# Recognizing a Helix, Loop and Strand: A Nanobody Against Hydroxymethylpyrimidine Pyrophosphatase

A surface that mixes charged and nonpolar groups poses a double problem. A binder must cover the hydrocarbon while leaving each nearby charge with either a partner or access to water. The site considered here, on hydroxymethylpyrimidine pyrophosphatase from Actinomycetes, is such a surface: arginines and aspartates lie among leucines, alanines and a valine along a helix, a loop and the start of a strand.

The target sequence: MTGPRLTLSELPKVWIVDLDGVVFRHNAYLGGDDEVLDGAAGFWAQIAPDDVVVVMTGRPESERARTLDLLARLGLRVDRAMFGLPLGERVVVNDAKPSGLPTAYAVNLPRDRGLGGLRVDIDPAL

The starting nanobody: EVQLVESGGGLVQPGGSLRLSCAASDYTFSTLVMGWYRQAPGKGREFVAAISSDGRTGYADSVKGRFTISRDNSKNTVYLQMNSLRAEDTAVYYCAAIDTSVDELTYWGQGTQVTVSS

Predicted complex (target, then binder):
């Protein structure tokens, strides 16, 4: 099944990634254990060394150490993390390139379907 | 602030073994998650293994059963025992330290070269 596709430049990027519903099954950690959704490892494999990964999550700060430890043991690199975020929309505001090409993207995945359906292509001409 | 120095890389034949070490210069070493990543020419940086402060481990599928991560908190050192080495294990291996209590949580070493060739 074909999912969303991003076509991006070679420039170093910031990946801002939610946890529950995207990487982990939504709210499974409240029952004691996190369940990793399919596709996380594949998505992380395409992230460049110079890219920055920022986790954004509604999980409270009291879950910070346990959550980040688990991500590290799963090999899901995190450079920065925001815990305790409110439940509403995640909105990115940025300026376009002088050519008009966009520099901000948003992807809404179906809850608990994981990152396997998100395709990322790099176009050197951009 | 964590400074990391890797050692133990080198040239080895297929089927051989190497042991990498990473010494940390931080008195809080015992609270860090420690890990190893690798990067081959023209490829991204790939997760290899990680070990929590309490000894729980995680491994990439490609190295399970061949590589073992361990730590010695009294020496502020993490190790990677690499057995049954293959040509595809050739890469620069980077030590990583993850401090889960801070905003800029990951620190990297300078890397050590591992080359597997006949």

All structures, and the effect of every swap, are inferred from computational prediction rather than measured. Residues are numbered sequentially along each chain, without an antibody numbering scheme.

At the start, the nanobody meets the target helix (Asp69, Ala72 and Arg73) with Val33 of CDR1 and Ala50, Ser52 and Arg56 of CDR2. Its framework residue Arg45 rests on target Pro49, and its Phe47 on target Leu74 and Gly75. CDR3 reaches from the helix across to target Val78, Asp79 and Arg80. Each round alters the running best and is judged against it.

## Round 1: Valine 102 to asparagine

Swapping valine 102 to asparagine in CDR3 is predicted to be harmful. Both residues make a backbone hydrogen bond to target Arg64, so the polar amide adds no new contact. Elsewhere, binder Val33 loses its packing against target Asp69, which may reflect a small shift in how the nanobody sits. The starting design remains the running best.

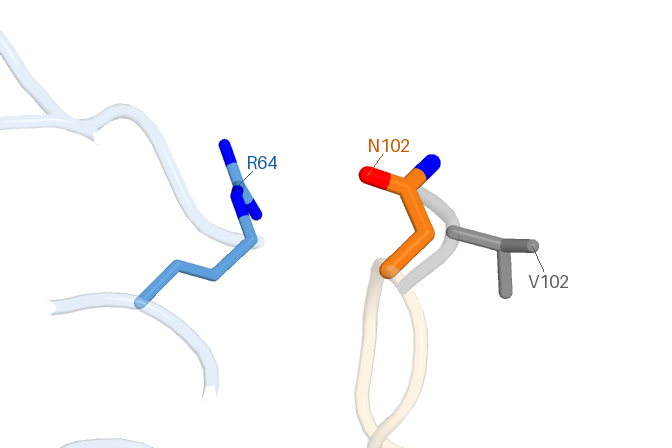
Valine 102 to asparagine near target Arg64, with the old side chain in gray, the new one in orange and the target in blue. The close-ups each come from a single predicted structure, whose polar contacts are dashed; the text counts only contacts that most of the models share.

## Round 2: Valine 33 to histidine

With valine 33 changed to histidine in CDR1, the nanobody is expected to be a much weaker binder. Valine lies against Asp69 and Ala72 of the target helix, whereas the histidine variant cannot be placed on the target reliably. A larger, polar ring plausibly does not fit so close to the helix. Valine stays.

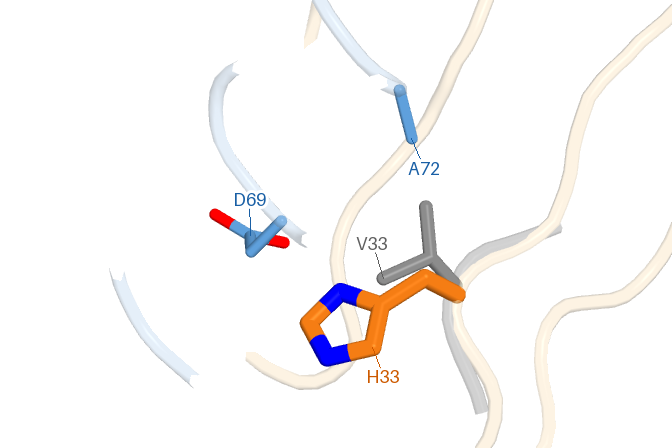
Valine 33 to histidine, laid onto the earlier design's pose beside target Asp69 and Ala72.

## Round 3: Aspartate 103 to alanine

The swap of aspartate 103 to alanine in CDR3 is predicted to be helpful. Either residue only grazes target Arg64, Asp79, Arg80 and Ala81, so direct contacts do not explain the gain. Removing a carboxylate that has no firm partner may lower the cost of shedding water, or alter the loop's preferred shape. Ala103 is carried forward in the new running best.

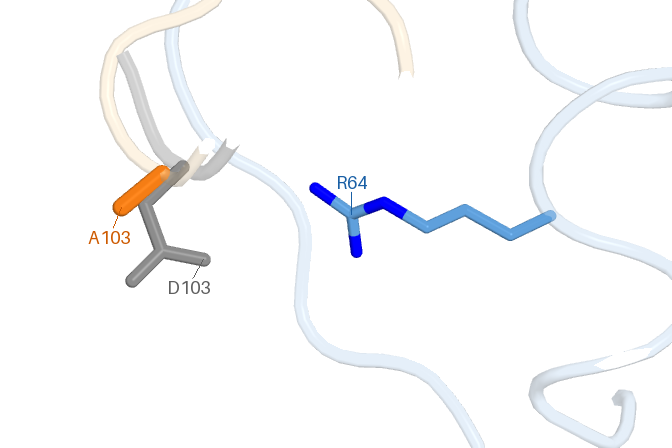
Aspartate 103 to alanine, shown with target Arg64.

## Round 4: Threonine 100 to tyrosine

Changing threonine 100 to tyrosine in CDR3 is expected to give a weaker binder. Threonine makes a backbone hydrogen bond to target Arg64 and sits against Leu68. Tyrosine keeps both contacts, packs against target Asp69 as well, and hydrogen bonds to the backbone of Leu68 and Asp69. Farther away, binder Tyr37, Phe47 and Trp108 gain contacts with target Gly75, Arg73 and Arg77, respectively.

However, binder Val102 loses its backbone hydrogen bond to target Arg64. The ring may be accommodated only by displacing CDR3, a reminder that more contacts need not mean a better interface. The swap is dropped.

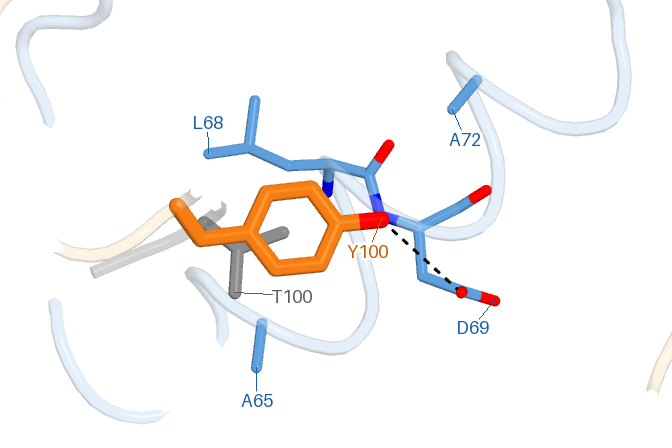
Threonine 100 to tyrosine, with target Ala65, Leu68, Asp69 and Ala72.

## Round 5: Threonine 100 to tryptophan

Threonine 100 to tryptophan is predicted to be very harmful. The new residue keeps the backbone hydrogen bond to target Arg64 and lies against Ala65 and Leu68, but binder Val102 again loses its own bond to Arg64. The same loss with both aromatic residues suggests that bulk here disturbs the neighboring stretch of loop. Threonine is retained.

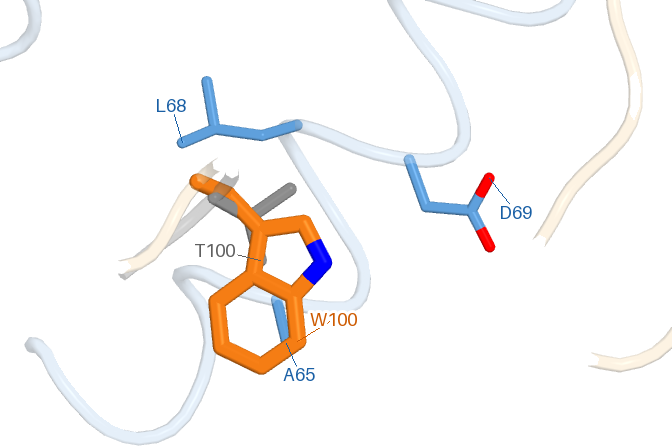
Threonine 100 to tryptophan, with target Ala65, Leu68 and Asp69.

## Round 6: Threonine 106 to proline

When threonine 106 in CDR3 is swapped to proline, a far weaker binder is expected. Threonine hydrogen bonds to the backbone of target Val78, while the proline variant has no dependable binding arrangement. Proline cannot donate a hydrogen bond and also restricts the backbone, and either property could be responsible. The running best is unchanged.

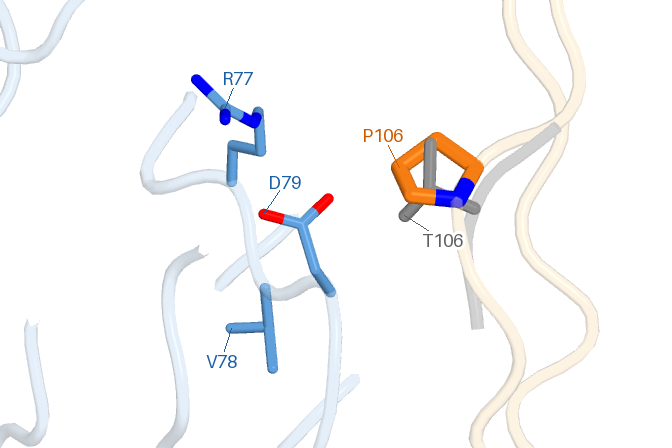
Threonine 106 to proline, beside target Arg77, Val78 and Asp79.

## Round 7: Tyrosine 59 to glutamate

In CDR2, tyrosine 59 to glutamate is predicted to be harmful. Tyrosine makes only glancing contact with target Arg73, and glutamate does no more, forming no salt bridge despite its complementary charge. The contacts leave this loss unexplained, and tyrosine stays.

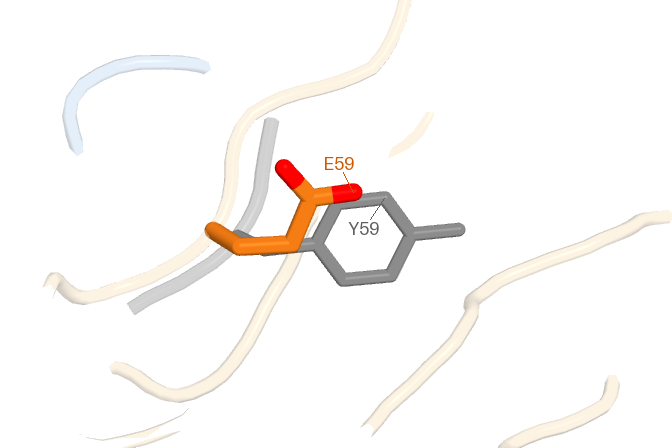
Tyrosine 59 to glutamate, with no target residue close enough to be drawn.

## Round 8: Valine 33 to histidine, with Ala103

Valine 33 to histidine, now made in the design carrying Ala103, is again predicted to be very harmful. Valine in this design rests on target Asp69, and histidine once more leaves the position of the nanobody uncertain. The repeat supports the inference that the ring suits this spot poorly, whichever of the two residues occupies position 103. The swap is discarded.

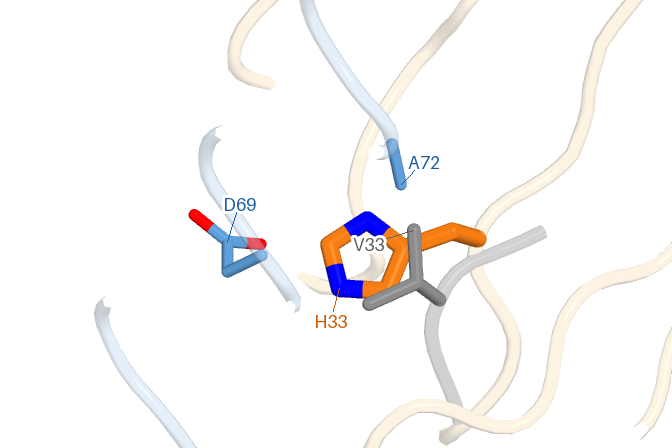
Valine 33 to histidine, shown with target Asp69 and Ala72.

## Round 9: Glycine 58 to leucine and threonine 106 to valine

Together, glycine 58 to leucine in CDR2 and threonine 106 to valine in CDR3 are expected to make a much weaker binder. Beforehand, Gly58 just brushes target Arg73 and Thr106 hydrogen bonds to the backbone of target Val78. Afterward, no reliable complex emerges. Leucine adds bulk where there was no side chain, and valine removes a hydroxyl, but the two effects cannot be separated. Neither swap is kept.

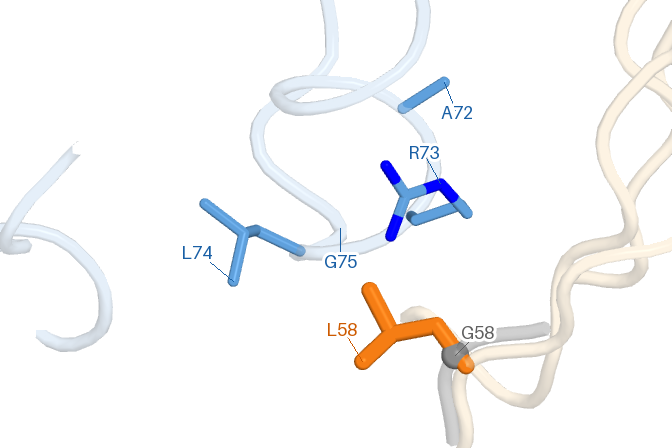
Glycine 58 to leucine, laid onto the earlier design's pose near target Ala72, Arg73, Leu74 and Gly75.

## Round 10: Threonine 100 to arginine

The swap of threonine 100 to arginine is predicted to do substantial harm. Threonine's contacts with target Arg64 and Leu68 give way to a complex too uncertain to interpret. Repulsion from Arg64 may contribute, but size is the simpler inference, since tyrosine, tryptophan and arginine are all much larger than threonine and all fare worse. Thr100 remains.

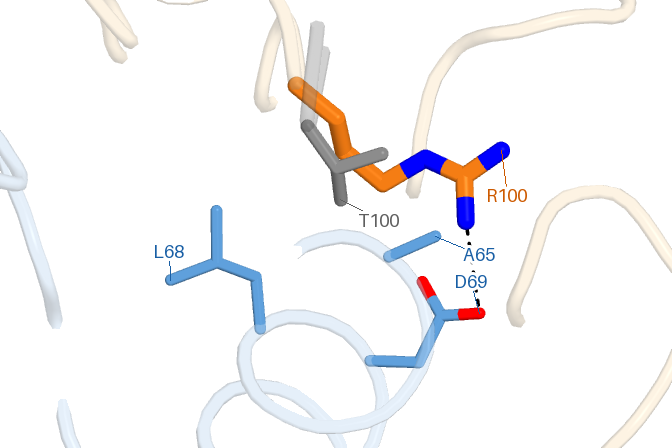
Threonine 100 to arginine, with target Ala65, Leu68 and Asp69.

## Round 11: Serine 52 to threonine

With serine 52 changed to threonine in CDR2, the design is expected to be a far weaker binder. Serine hydrogen bonds to both Asp69 and Arg73 on the target helix. Threonine touches the same residues but bonds to neither. Its extra methyl group probably turns the hydroxyl out of position, showing how a conservative swap can be costly when an interaction depends on direction. Serine is kept.

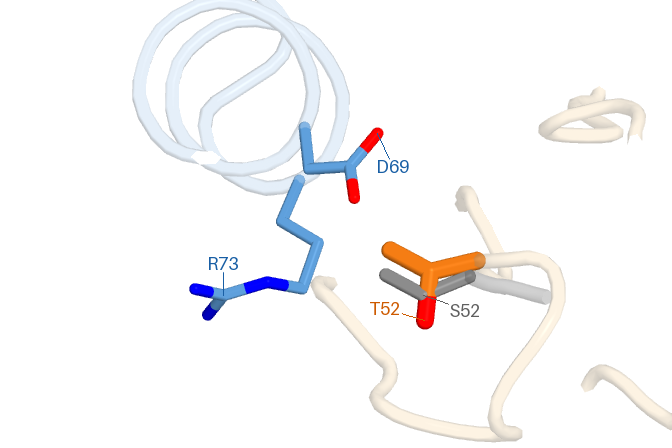
Serine 52 to threonine, beside target Asp69 and Arg73.

## Round 12: Glutamate 104 to aspartate and threonine 106 to tyrosine

The paired CDR3 swaps glutamate 104 to aspartate and threonine 106 to tyrosine are expected to yield a stronger binder. In the running best, Glu104 lies against target Arg80 without the salt bridge it made in the starting design. The shorter aspartate keeps the packing and forms that bridge. Tyr106 gives up threonine's hydrogen bond to the target backbone and instead lies against target Arg77 and Val78, whose hydrocarbon portions can suit an aromatic ring.

Either swap, or both, could account for the gain. Both enter the running best alongside Ala103.

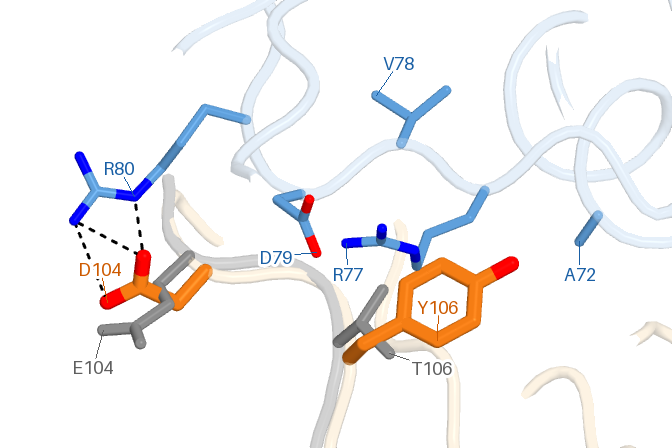
Glutamate 104 to aspartate and threonine 106 to tyrosine, with target Ala72, Arg77, Val78, Asp79 and Arg80.

## Round 13: Leucine 105 to arginine

Leucine 105 to arginine, in CDR3, is predicted to be harmful. Leucine nestles among target Leu68, Val78, Asp79 and Arg80, and its backbone hydrogen bonds to that of Asp79. Arginine loses these contacts and brings a positive charge near Arg80. The backbone bond from binder Thr100 to target Arg64 also disappears, as does the salt bridge from binder Asp104 to target Arg80. The leucine appears to be a nonpolar anchor that steadies its neighbors, and it stays.

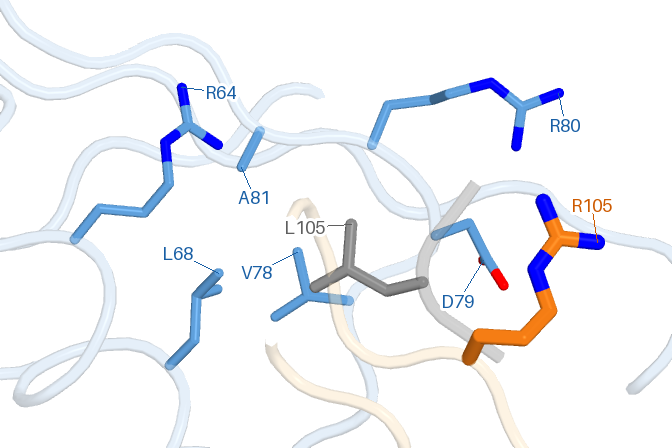
Leucine 105 to arginine, among target Arg64, Leu68, Val78, Asp79, Arg80 and Ala81.

## Round 14: Aspartate 104 to arginine

Aspartate 104 to arginine, in CDR3, is predicted to be helpful. Packing against target Arg80 persists, but the salt bridge is replaced by two positive charges close together, so the contacts do not readily explain the gain. Arginines can stack their flat guanidinium groups when water screens the charge, which is one possibility here. In any case, the salt bridge appears dispensable. Arg104 joins the running best.

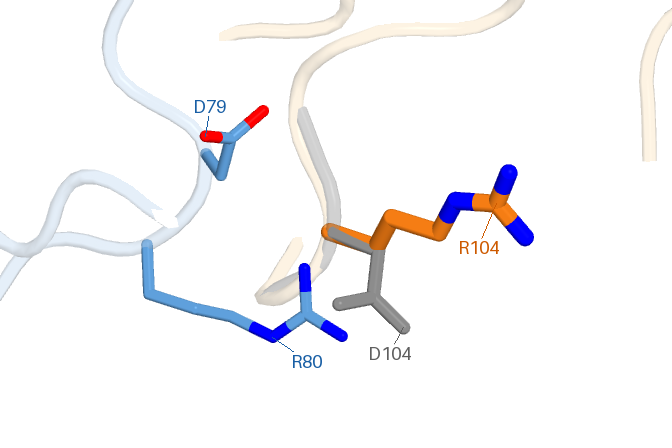
Aspartate 104 to arginine, beside target Asp79 and Arg80.

## Round 15: Leucine 105 to phenylalanine

Changing leucine 105 to phenylalanine is expected to give a much weaker binder. The ring touches the same target residues as leucine (Leu68, Val78, Asp79 and Arg80) and also reaches Ala81, but the backbone hydrogen bond with Asp79 is lost. Along the helix, binder Val33, Ala50 and Ile98 lose their packing against target Asp69, Arg73 and Ala72, respectively. The ring may wedge the nanobody out of its seat. Taken with the arginine result, this suggests that leucine's size and shape matter as well as its nonpolar character. Leucine is retained.

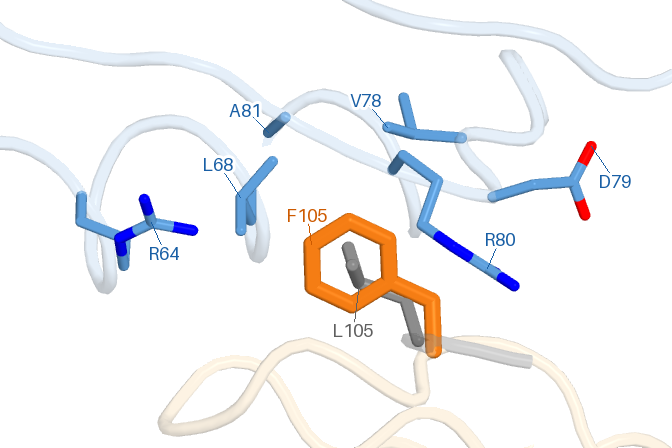
Leucine 105 to phenylalanine, among target Arg64, Leu68, Val78, Asp79, Arg80 and Ala81.

## The resulting design

The best design overall is the one from round 14, which is expected to be a much stronger binder than the start and has a confidently predicted interface. Its changes all lie in CDR3: aspartate 103 to alanine, glutamate 104 to arginine (by way of aspartate) and threonine 106 to tyrosine.

The final sequence: EVQLVESGGGLVQPGGSLRLSCAASDYTFSTLVMGWYRQAPGKGREFVAAISSDGRTGYADSVKGRFTISRDNSKNTVYLQMNSLRAEDTAVYYCAAIDTSVARLYYWGQGTQVTVSS

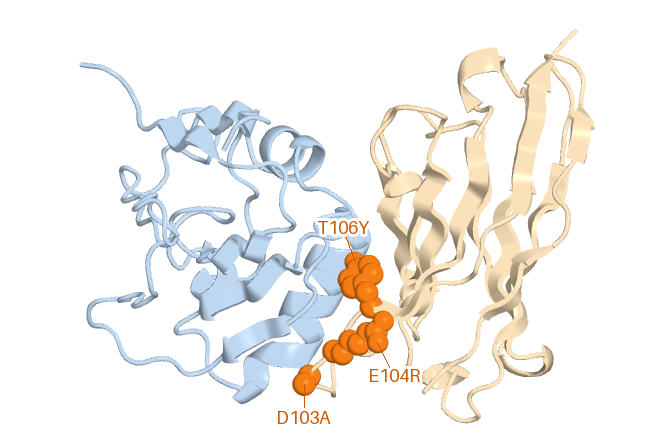
The whole final complex, with the target in pale blue, the binder in pale orange and the side chains that differ from the start as orange spheres.

## What this target wants from a binder

Against the target helix, the predictions favor compact binder residues: valine at 33, serine at 52 to hydrogen bond with target Asp69 and Arg73, and threonine at 100 and valine at 102, with their backbone bonds to target Arg64. Where helix, loop and strand meet, they favor leucine at binder position 105, which packs there while its backbone pairs with target Asp79. Binder Arg45, Phe47, Ala50 and Ile98 supply further packing, and Arg56 a salt bridge to target Asp69, though none of these is varied.

The predicted gains lie on either side of the leucine. They favor alanine over aspartate at 103 and arginine over aspartate at 104. Tyrosine at 106 belongs to the favored design too, although it is tested only as part of a pair.

The predictions disfavor histidine at 33, an added methyl at 52, large side chains at 100, arginine or phenylalanine at 105, proline at 106, and leucine at 58 combined with valine at 106. Glutamate at 59 and asparagine at 102 also count against a design. Although this site is rich in arginine, preserving close fit and hydrogen bond geometry appears to be a better guide than adding opposite charge.